# A helical minibinder on a transporter associated domain: one position at a time

Target, a transporter associated domain-containing protein from Mycobacteriaceae (possibly one domain of it): LARISAITASPSSVEGTTGTGWRVSGLLRIDEVAAATGFRAPEGPYETIGGLVLREIGHIPAAGETVKLPALDPDGLLDPVLRWQARVIRMDGRRIDVLELTEIDAHAEAPGGRR

Starting binder, a 72-residue minibinder: PPQALKDFLKNQENLSLEELKDYLEYFAQLFGSKRAWEIFDKYKNSEDREIVRKAINQIIEETYKKYGLKLQ

In silico complex, binder last:
Amino acid sequence: LARISAITASPSSVEGTTGTGWRVSGLLRIDEVAAATGFRAPEGPYETIGGLVLREIGHIPAAGETVKLPALDPDGLLDPVLRWQARVIRMDGRRIDVLELTEIDAHAEAPGGRR
Amino acid sequence: PPQALKDFLKNQENLSLEELKDYLEYFAQLFGSKRAWEIFDKYKNSEDREIVRKAINQIIEETYKKYGLKLQ
Repeated sequence: LARISAITASPSSVEGTTGTGWRVSGLLRIDEVAAATGFRAPEGPYETIGGLVLREIGHIPAAGETVKLPALDPDGLLDPVLRWQARVIRMDGRRIDVLELTEIDAHAEAPGGRR
Repeated sequence: PPQALKDFLKNQENLSLEELKDYLEYFAQLFGSKRAWEIFDKYKNSEDREIVRKAINQIIEETYKKYGLKLQ
């Protein structure tokens, strides 16, 4: 009972190419998600990853819906950037049940340019 | 704040019981705290519209107080 998948990270090869996503319960706490995936949300009145997704989407989603998530810069910058994405994999009634989290590749506008 | 919170605060007096129950679950999920879910569990099966409406406001007010935020 107390051991119901409280902290799990999906295999990195959920689909497509390698290492593209983490399948997580919407009930995981944001600090647990950070420990498992490296996604670090800015502070706010949301305590779970599902709550953060609801805040960013702004409505009860449908399965398949995606949203970009604000993420803190690991180098200590305070301005969050939208470099993670959540996709709703499954709903349980009106609750987000399973999400897929992926880090958005900002490679298309490479920071250093070409050398 | 999310648009759903703004909509609820503006329109709550005119929502049906079914709509209020949807908001109750939405806000419990949005904030996600143990306290928010406890309030949801206590009132999720109420058939009294005003009780559900007050429960939603309780979740919102307690959460905003906890985080030092002000309601608009």

The target site is a mixed surface. Two helices supply Gly51, Leu54 and Arg55, neighbouring strands supply Arg95 and Ile96, and loops add Gly44, Pro45, Tyr46, Glu47, Thr48, Gly58, His59, Ile60 and Arg94. It therefore offers greasy patches, a cluster of positively charged arginines and one negative charge at Glu47.

The starting binder meets this surface mostly with its second helix. Asp22 forms a salt bridge with target Arg94, Tyr26 rests on Leu54, His59 and Ile60, and Gln29 reaches the backbone of Arg94 and Ile96. Phe31 sits by Pro45, while Lys66 and Tyr67 on the fourth helix engage Glu47.

Each step swaps one or more binder residues in the template, the best design so far. Both the structures and the effects described here are computed, judged from the predicted binding interface, and not measured in a laboratory.

## 1. Position 31

Asparagine in place of Phe31 gives a poorer predicted binder than the template, which stays as it is. Phe31, near the end of helix 2, lies against target Pro45 and shares a backbone-to-backbone hydrogen bond with Glu47. Asn31 keeps only a faint contact with Glu47. Elsewhere, Gln29 loses its hydrogen bond to the Arg94 backbone, and Tyr67 and Leu69 also lose contacts, while the binder's first residues gain some at Gly58. A likely reason is that a small polar side chain suits proline less well than an aromatic ring.

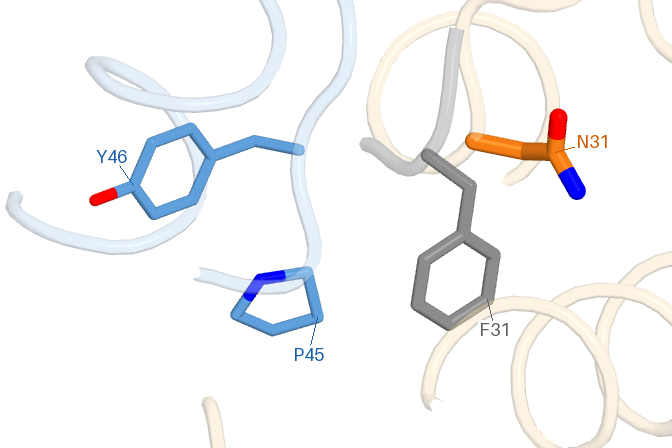
Close-up of asparagine in place of Phe31 near target Pro45 and Tyr46, with the old side chain gray, the new one orange and the target blue. Only one of the repeated predictions is pictured each time, with dashes for its possible hydrogen bonds; the text goes by what most predictions agree on, which may be fewer bonds.

## 2. Positions 26 and 67

With methionine in place of Tyr26 and valine in place of Tyr67, the modelled interaction gets much weaker, and the template is kept. Tyr26, in the middle of helix 2, covers Leu54, His59 and Ile60. Tyr67, on helix 4, touches Pro45 and hydrogen-bonds to Glu47. The variant has no reliably predicted placement, so its new contacts cannot be read. Both swaps remove an aromatic ring and a hydroxyl, which may be the problem, but the pair does not show which loss matters more.

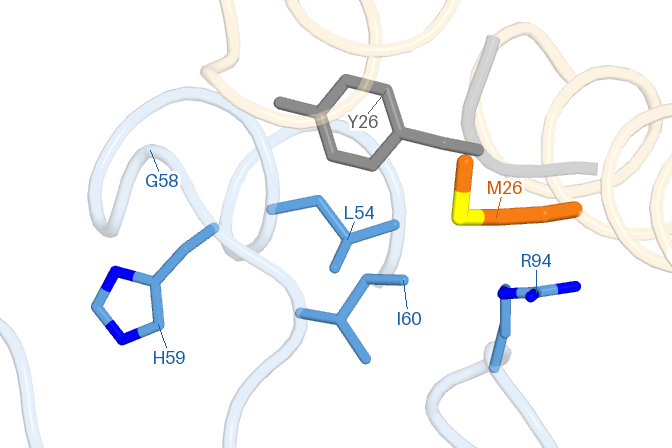
Close-up of methionine in place of Tyr26, with target Leu54, Gly58, His59, Ile60 and Arg94.

## 3. Positions 22 and 31

Glutamate in place of Asp22, together with methionine in place of Phe31, has a strongly negative predicted effect, so the template does not change. Asp22 holds a salt bridge with target Arg94, and Phe31 again covers Pro45. The model does not place this variant dependably on the target. Glutamate keeps the negative charge but is longer, and methionine is greasy but has no ring. Either difference could contribute, and the step cannot separate them.

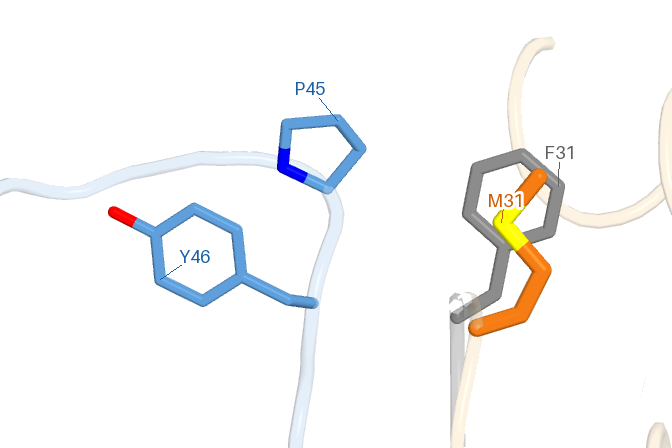
Close-up of methionine in place of Phe31, with target Pro45 and Tyr46.

## 4. Position 26

Serine in place of Tyr26, this time with no other swap, is a far poorer predicted binder, and the template stands. The tyrosine's contacts with Leu54, His59 and Ile60 are at stake, and the prediction finds no trustworthy pose without it. Serine is probably too small to cover the surface that the ring covers. Because this swap is made alone, the loss can be assigned to position 26.

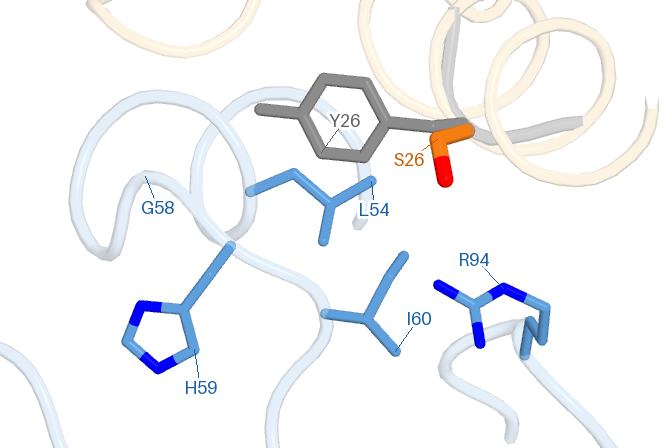
Close-up of serine in place of Tyr26, laid onto the earlier design's pose, with target Leu54, Gly58, His59, Ile60 and Arg94.

## 5. Position 33

When aspartate takes the place of Ser33, the modelled interaction gets weaker, and the template is retained. Ser33 sits in the loop after helix 2, only lightly in contact with target Glu47. Asp33 makes a fuller contact with that same residue, and Ala4 gains a backbone hydrogen bond with Gly58. More contact does not help here, perhaps because it brings two negative charges together.

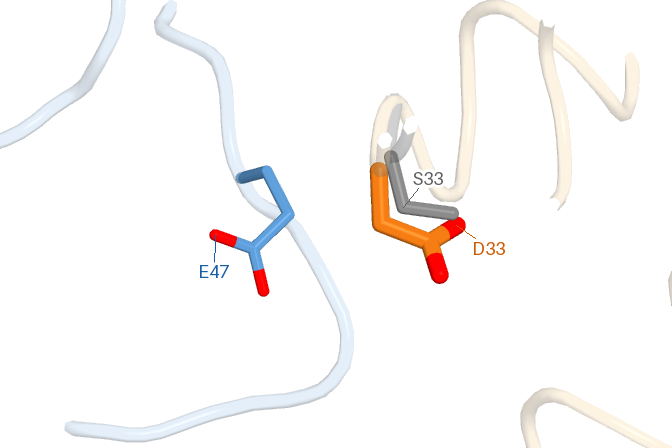
Close-up of aspartate in place of Ser33, beside target Glu47.

## 6. Positions 1, 3 and 40

Methionine in place of Pro1, proline in place of Gln3 and tyrosine in place of Phe40 together make a better predicted binder, and this variant becomes the new template. Positions 1 and 3, at the start of the chain, have no steady target contact before or after. Phe40, on helix 3, has none either, but Tyr40 forms a hydrogen bond to target Arg95. The added hydroxyl offers a plausible reason for the gain, though the three swaps are not tested apart.

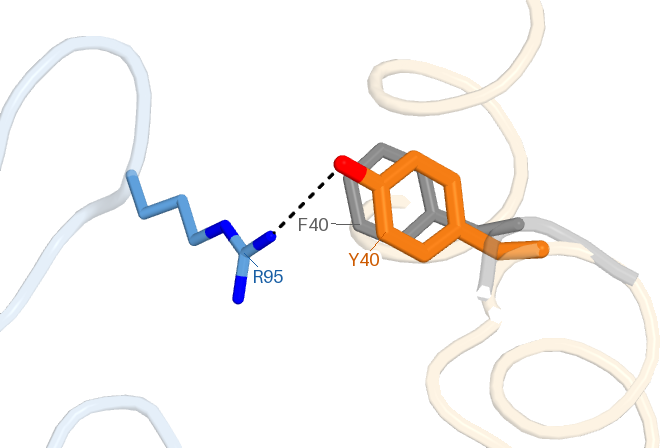
Close-up of tyrosine in place of Phe40, with target Arg95.

## 7. Positions 29 and 30

Serine in place of Gln29 and histidine in place of Leu30 make a far poorer predicted binder, so the template carries on unchanged. The Gln29 side chain touches Leu54 and Arg95 and hydrogen-bonds to the backbone of Arg94 and Ile96. Leu30 lies against Tyr46, Leu54 and Arg55. The variant's pose is too uncertain to show what replaces these contacts. Serine is probably too short to reach as glutamine does, but the histidine may share the blame.

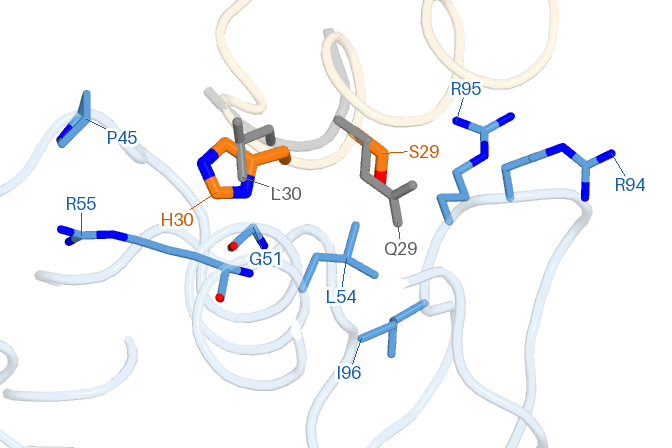
Close-up of serine in place of Gln29 and histidine in place of Leu30, with target residues including Leu54, Arg55, Arg94, Arg95 and Ile96.

## 8. Positions 21, 27 and 41

Arginine in place of Lys21, leucine in place of Phe27 and glutamate in place of Asp41 leave the predicted binding about the same, and the template is not replaced. The first two positions are on helix 2 and the third is on helix 3. None has a steady target contact, either before or after. Two of the swaps also preserve charge, so a flat result is unsurprising.

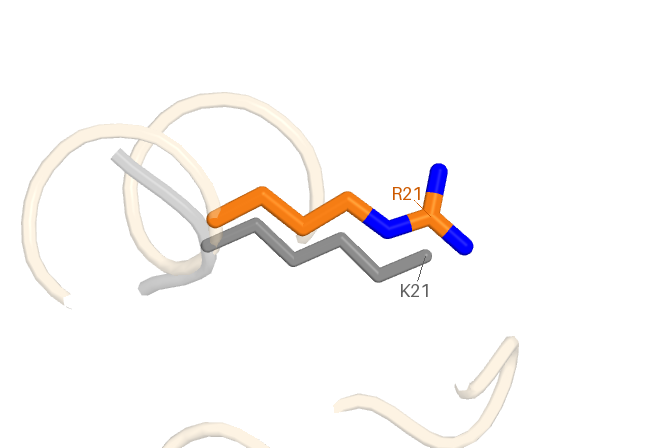
Close-up of arginine in place of Lys21, where no target residue is close enough to be drawn.

## 9. Position 32

Aspartate in place of Gly32 has a large negative predicted effect, and the template remains. Gly32 is in the loop after helix 2, where it only grazes target Glu47 and Thr48. With aspartate there, the model no longer gives a dependable placement. One possible reason is again charge, since the new side chain is negative and the neighbouring Glu47 is too.

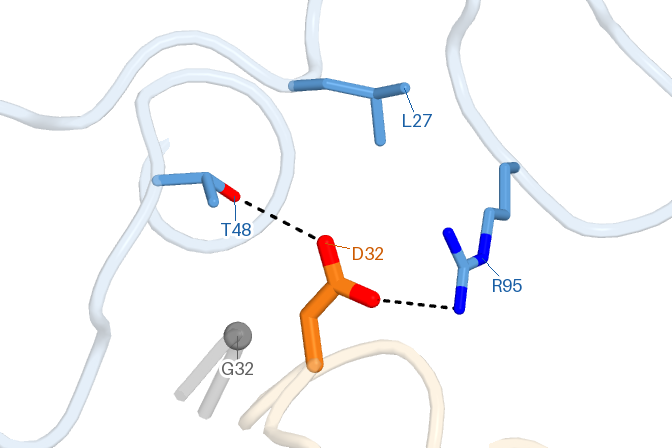
Close-up of aspartate in place of Gly32, with target Leu27, Thr48 and Arg95.

## 10. Positions 30 and 69

Valine in place of Leu30, with isoleucine in place of Leu69, is a poorer predicted binder, and the template is kept. Leu30 spans Tyr46, Leu54 and Arg55, whereas Val30 retains only Leu54. Phe31 also loses its contact with Tyr46. In the loop near the end of the chain, Ile69 stays against Pro45 just as Leu69 does, and Tyr64 joins it there. The shorter valine side chain may explain the narrower contact at position 30, though the two swaps are not separated.

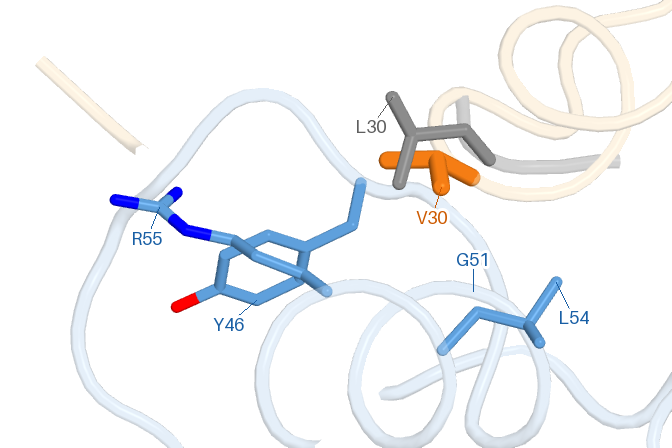
Close-up of valine in place of Leu30, with target Tyr46, Gly51, Leu54 and Arg55.

## 11. Positions 22, 30 and 40

Glutamine in place of Asp22, isoleucine in place of Leu30 and phenylalanine in place of Tyr40 weaken the modelled interaction severely, leaving the template in place. Before the change, Asp22 sits against Arg94, Leu30 against Tyr46, Leu54 and Arg55, and Tyr40 hydrogen-bonds to Arg95. The new pose cannot be trusted in detail. Losing a negative charge and a hydroxyl beside arginines is a reasonable suspect, but no single swap can be blamed.

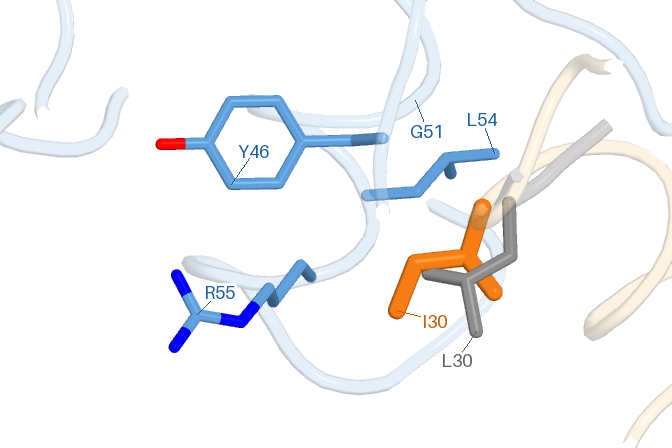
Close-up of isoleucine in place of Leu30, with target Tyr46, Gly51, Leu54 and Arg55.

## 12. Position 40

Tryptophan in place of Tyr40 is a better predicted binder, and it becomes the new template. On helix 3, Tyr40 has a hydrogen bond to target Arg95. Trp40 gives that up and instead lies against the same arginine. The larger aromatic surface probably suits the arginine's long side chain. As the only swap in this step, it earns the credit by itself.

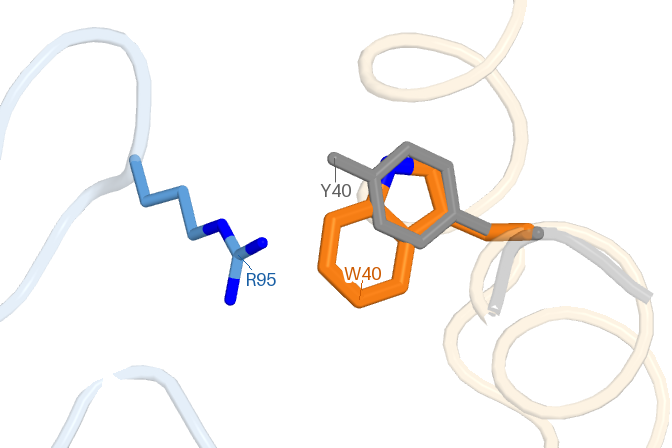
Close-up of tryptophan in place of Tyr40, with target Arg95.

## 13. Positions 29 and 33

Histidine in place of Gln29, plus glutamate in place of Ser33, gives a far poorer predicted binder, and the template holds. Gln29 still reaches the backbone of Arg94 and Ile96, and Ser33 now rests against Glu47. No firm pose emerges for the variant. Glutamate would set a negative charge near Glu47, and histidine has a different shape and reach from glutamine, so either swap could be responsible.

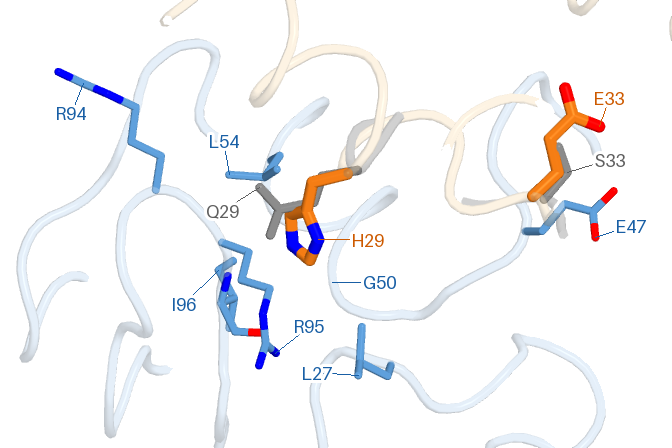
Close-up of histidine in place of Gln29 and glutamate in place of Ser33, with target residues including Glu47, Leu54, Arg94, Arg95 and Ile96.

## 14. Position 33

With glycine in place of Ser33, the predicted effect is strongly negative, and the template does not move. Ser33 touches Glu47, and Gly33, having no side chain beyond a hydrogen, leaves only a trace of that contact. This small local loss does not fully explain so large a drop. Glycine's extra flexibility in the loop may add to it.

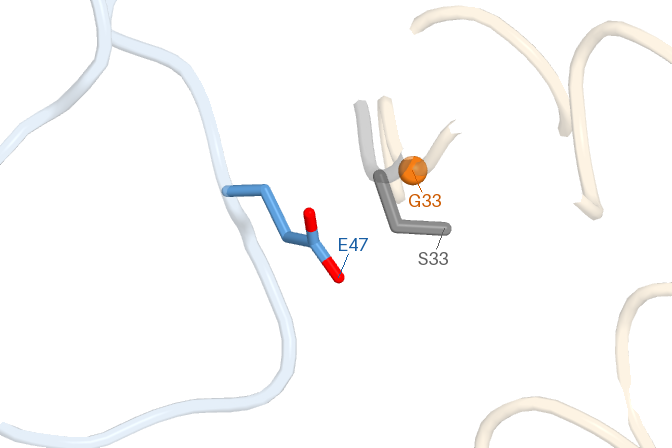
Close-up of glycine in place of Ser33, beside target Glu47.

## 15. Position 30

Threonine in place of Leu30 is neither better nor worse as a predicted binder, so the template stays. Thr30 keeps its contact with Arg55 but loses Tyr46 and Leu54. Other contacts shift around it: Glu25 gains a salt bridge with Arg94 and Ala4 meets Gly58, while Asp22 leaves Arg94 and Tyr67 loses its hydrogen bond to Glu47. These gains and losses seem to balance, which suggests that a greasy side chain is not essential at position 30.

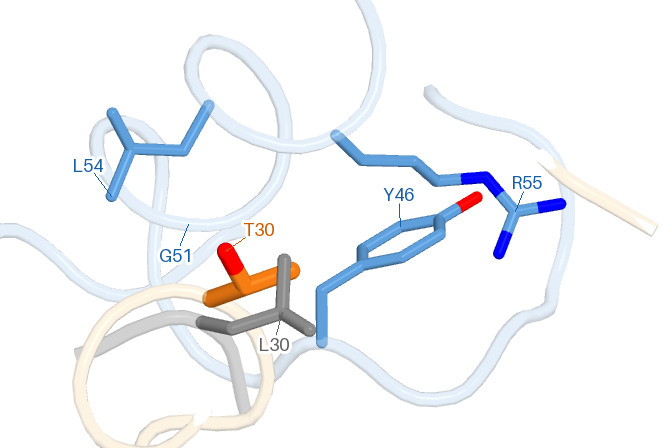
Close-up of threonine in place of Leu30, with target Tyr46, Gly51, Leu54 and Arg55.

## 16. Positions 40 and 69

Phenylalanine in place of Trp40 and threonine in place of Leu69 make the modelled interaction much weaker, and the template is retained. Phe40 has only a slight contact with Arg95, where Trp40 has a full one. Thr69 loses the contact with Pro45 that Leu69 provides. Both new side chains are smaller, and the lost surface probably matters, but its two parts cannot be weighed separately.

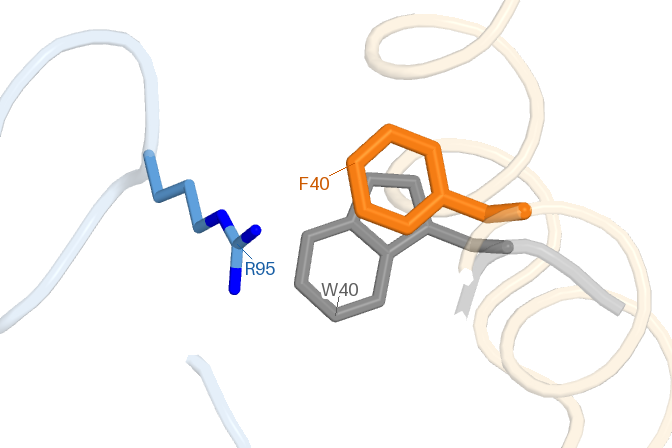
Close-up of phenylalanine in place of Trp40, with target Arg95.

## 17. Positions 25, 29 and 30

Aspartate in place of Glu25, alanine in place of Gln29 and valine in place of Leu30 yield a far poorer predicted binder, and the template goes forward unaltered. Glu25 has a salt bridge with Arg95, and Asp25 has one with Arg94 instead. Val30 keeps Leu54 and Arg55 but loses Tyr46. Ala29 is left with marginal contacts and no hydrogen bonds to the Arg94 and Ile96 backbone. Tyr26 gains contacts, yet they do not make up the difference. Alanine's inability to hydrogen-bond through its side chain is a likely factor, though not an isolated one.

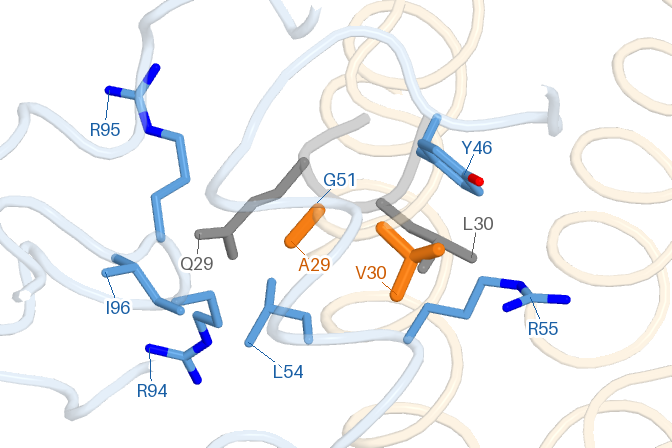
Close-up of valine in place of Leu30 and alanine in place of Gln29, with target residues including Tyr46, Leu54, Arg55, Arg94, Arg95 and Ile96.

## 18. Positions 22 and 25

Alanine in place of Asp22 and asparagine in place of Glu25 produce a poorer predicted binder, and the template is kept. Asp22 has a salt bridge with Arg94, and Glu25 has one with Arg95. Ala22 hardly meets Arg94, and Asn25 touches it without a salt bridge. Tyr26 again gains contacts nearby, without rescuing the result. Removing both negative charges from a surface rich in arginine is the probable cause.

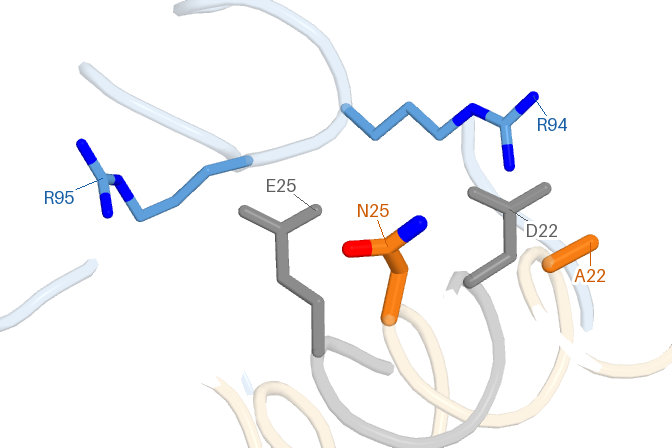
Close-up of asparagine in place of Glu25 and alanine in place of Asp22, with target Arg94 and Arg95.

## 19. Positions 22 and 30

Threonine in place of Asp22 and glutamate in place of Leu30 give a better predicted binder, which becomes the template. Thr22 replaces the salt bridge to Arg94 with a hydrogen bond. Glu30 stays against Leu54 and Arg55 and adds a salt bridge with Arg55, though it loses Tyr46. Glu25 also gains a salt bridge with Arg94, while Tyr67 loses its hydrogen bond to Glu47. The new negative charge facing Arg55 is a plausible source of the gain, but the two swaps are not tested separately.

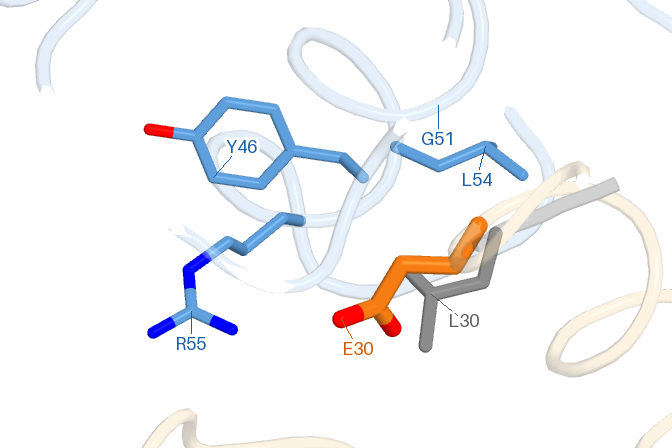
Close-up of glutamate in place of Leu30, with target Tyr46, Gly51, Leu54 and Arg55.

## The final design

This last template is the best of the series, and a far better predicted binder than the starting design. It differs at positions 1, 3, 22, 30 and 40.

Final binder: MPPALKDFLKNQENLSLEELKTYLEYFAQEFGSKRAWEIWDKYKNSEDREIVRKAINQIIEETYKKYGLKLQ

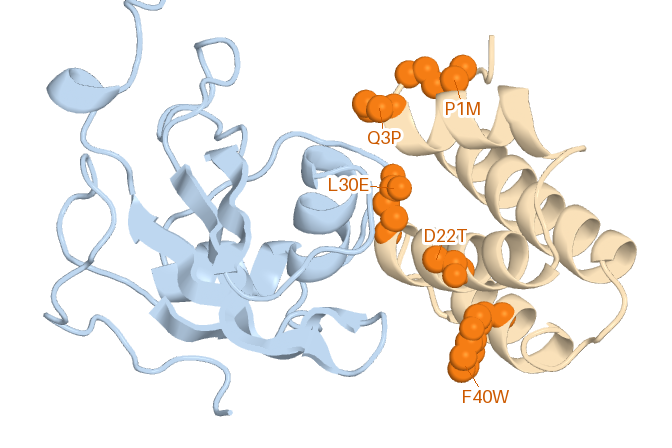
The whole final complex, with the target pale blue, the binder pale orange and the side chains that differ from the start shown as orange spheres.

## What this target wants from a binder

The predictions favor a second helix that combines aromatic, hydrogen-bonding and negatively charged side chains. Position 26 needs its tyrosine, since serine alone is enough to spoil the modelled interaction. Position 31 favors phenylalanine against Pro45. Asparagine alone is worse there, and methionine fails in company. Glutamine looks valuable at position 29, where its side chain reaches the backbone of Arg94 and Ile96. Serine, histidine and alanine all do badly there, though always alongside other swaps.

The target's arginines favor negative charge or a broad aromatic surface. Glutamate at position 25 faces Arg94 and Arg95, and the combinations that replace it lose ground. Glutamate at position 30 can pair with Arg55, but its benefit is seen only together with threonine at position 22, so neither has proven credit. Position 30 is otherwise tolerant of threonine. At position 40, tryptophan against Arg95 is the clearest single gain.

Near Glu47 the preference reverses. Lys66 suits it with a positive charge, while aspartate at position 33 is predicted to hurt, as is aspartate at position 32. Glycine at position 33 is also unfavorable, so serine is the choice to keep. At position 69, leucine remains the safest option beside Pro45, although its replacements are tested only in combination. Above all, avoid shrinking the side chains that cover the greasy patches, and avoid placing negative charge beside Glu47.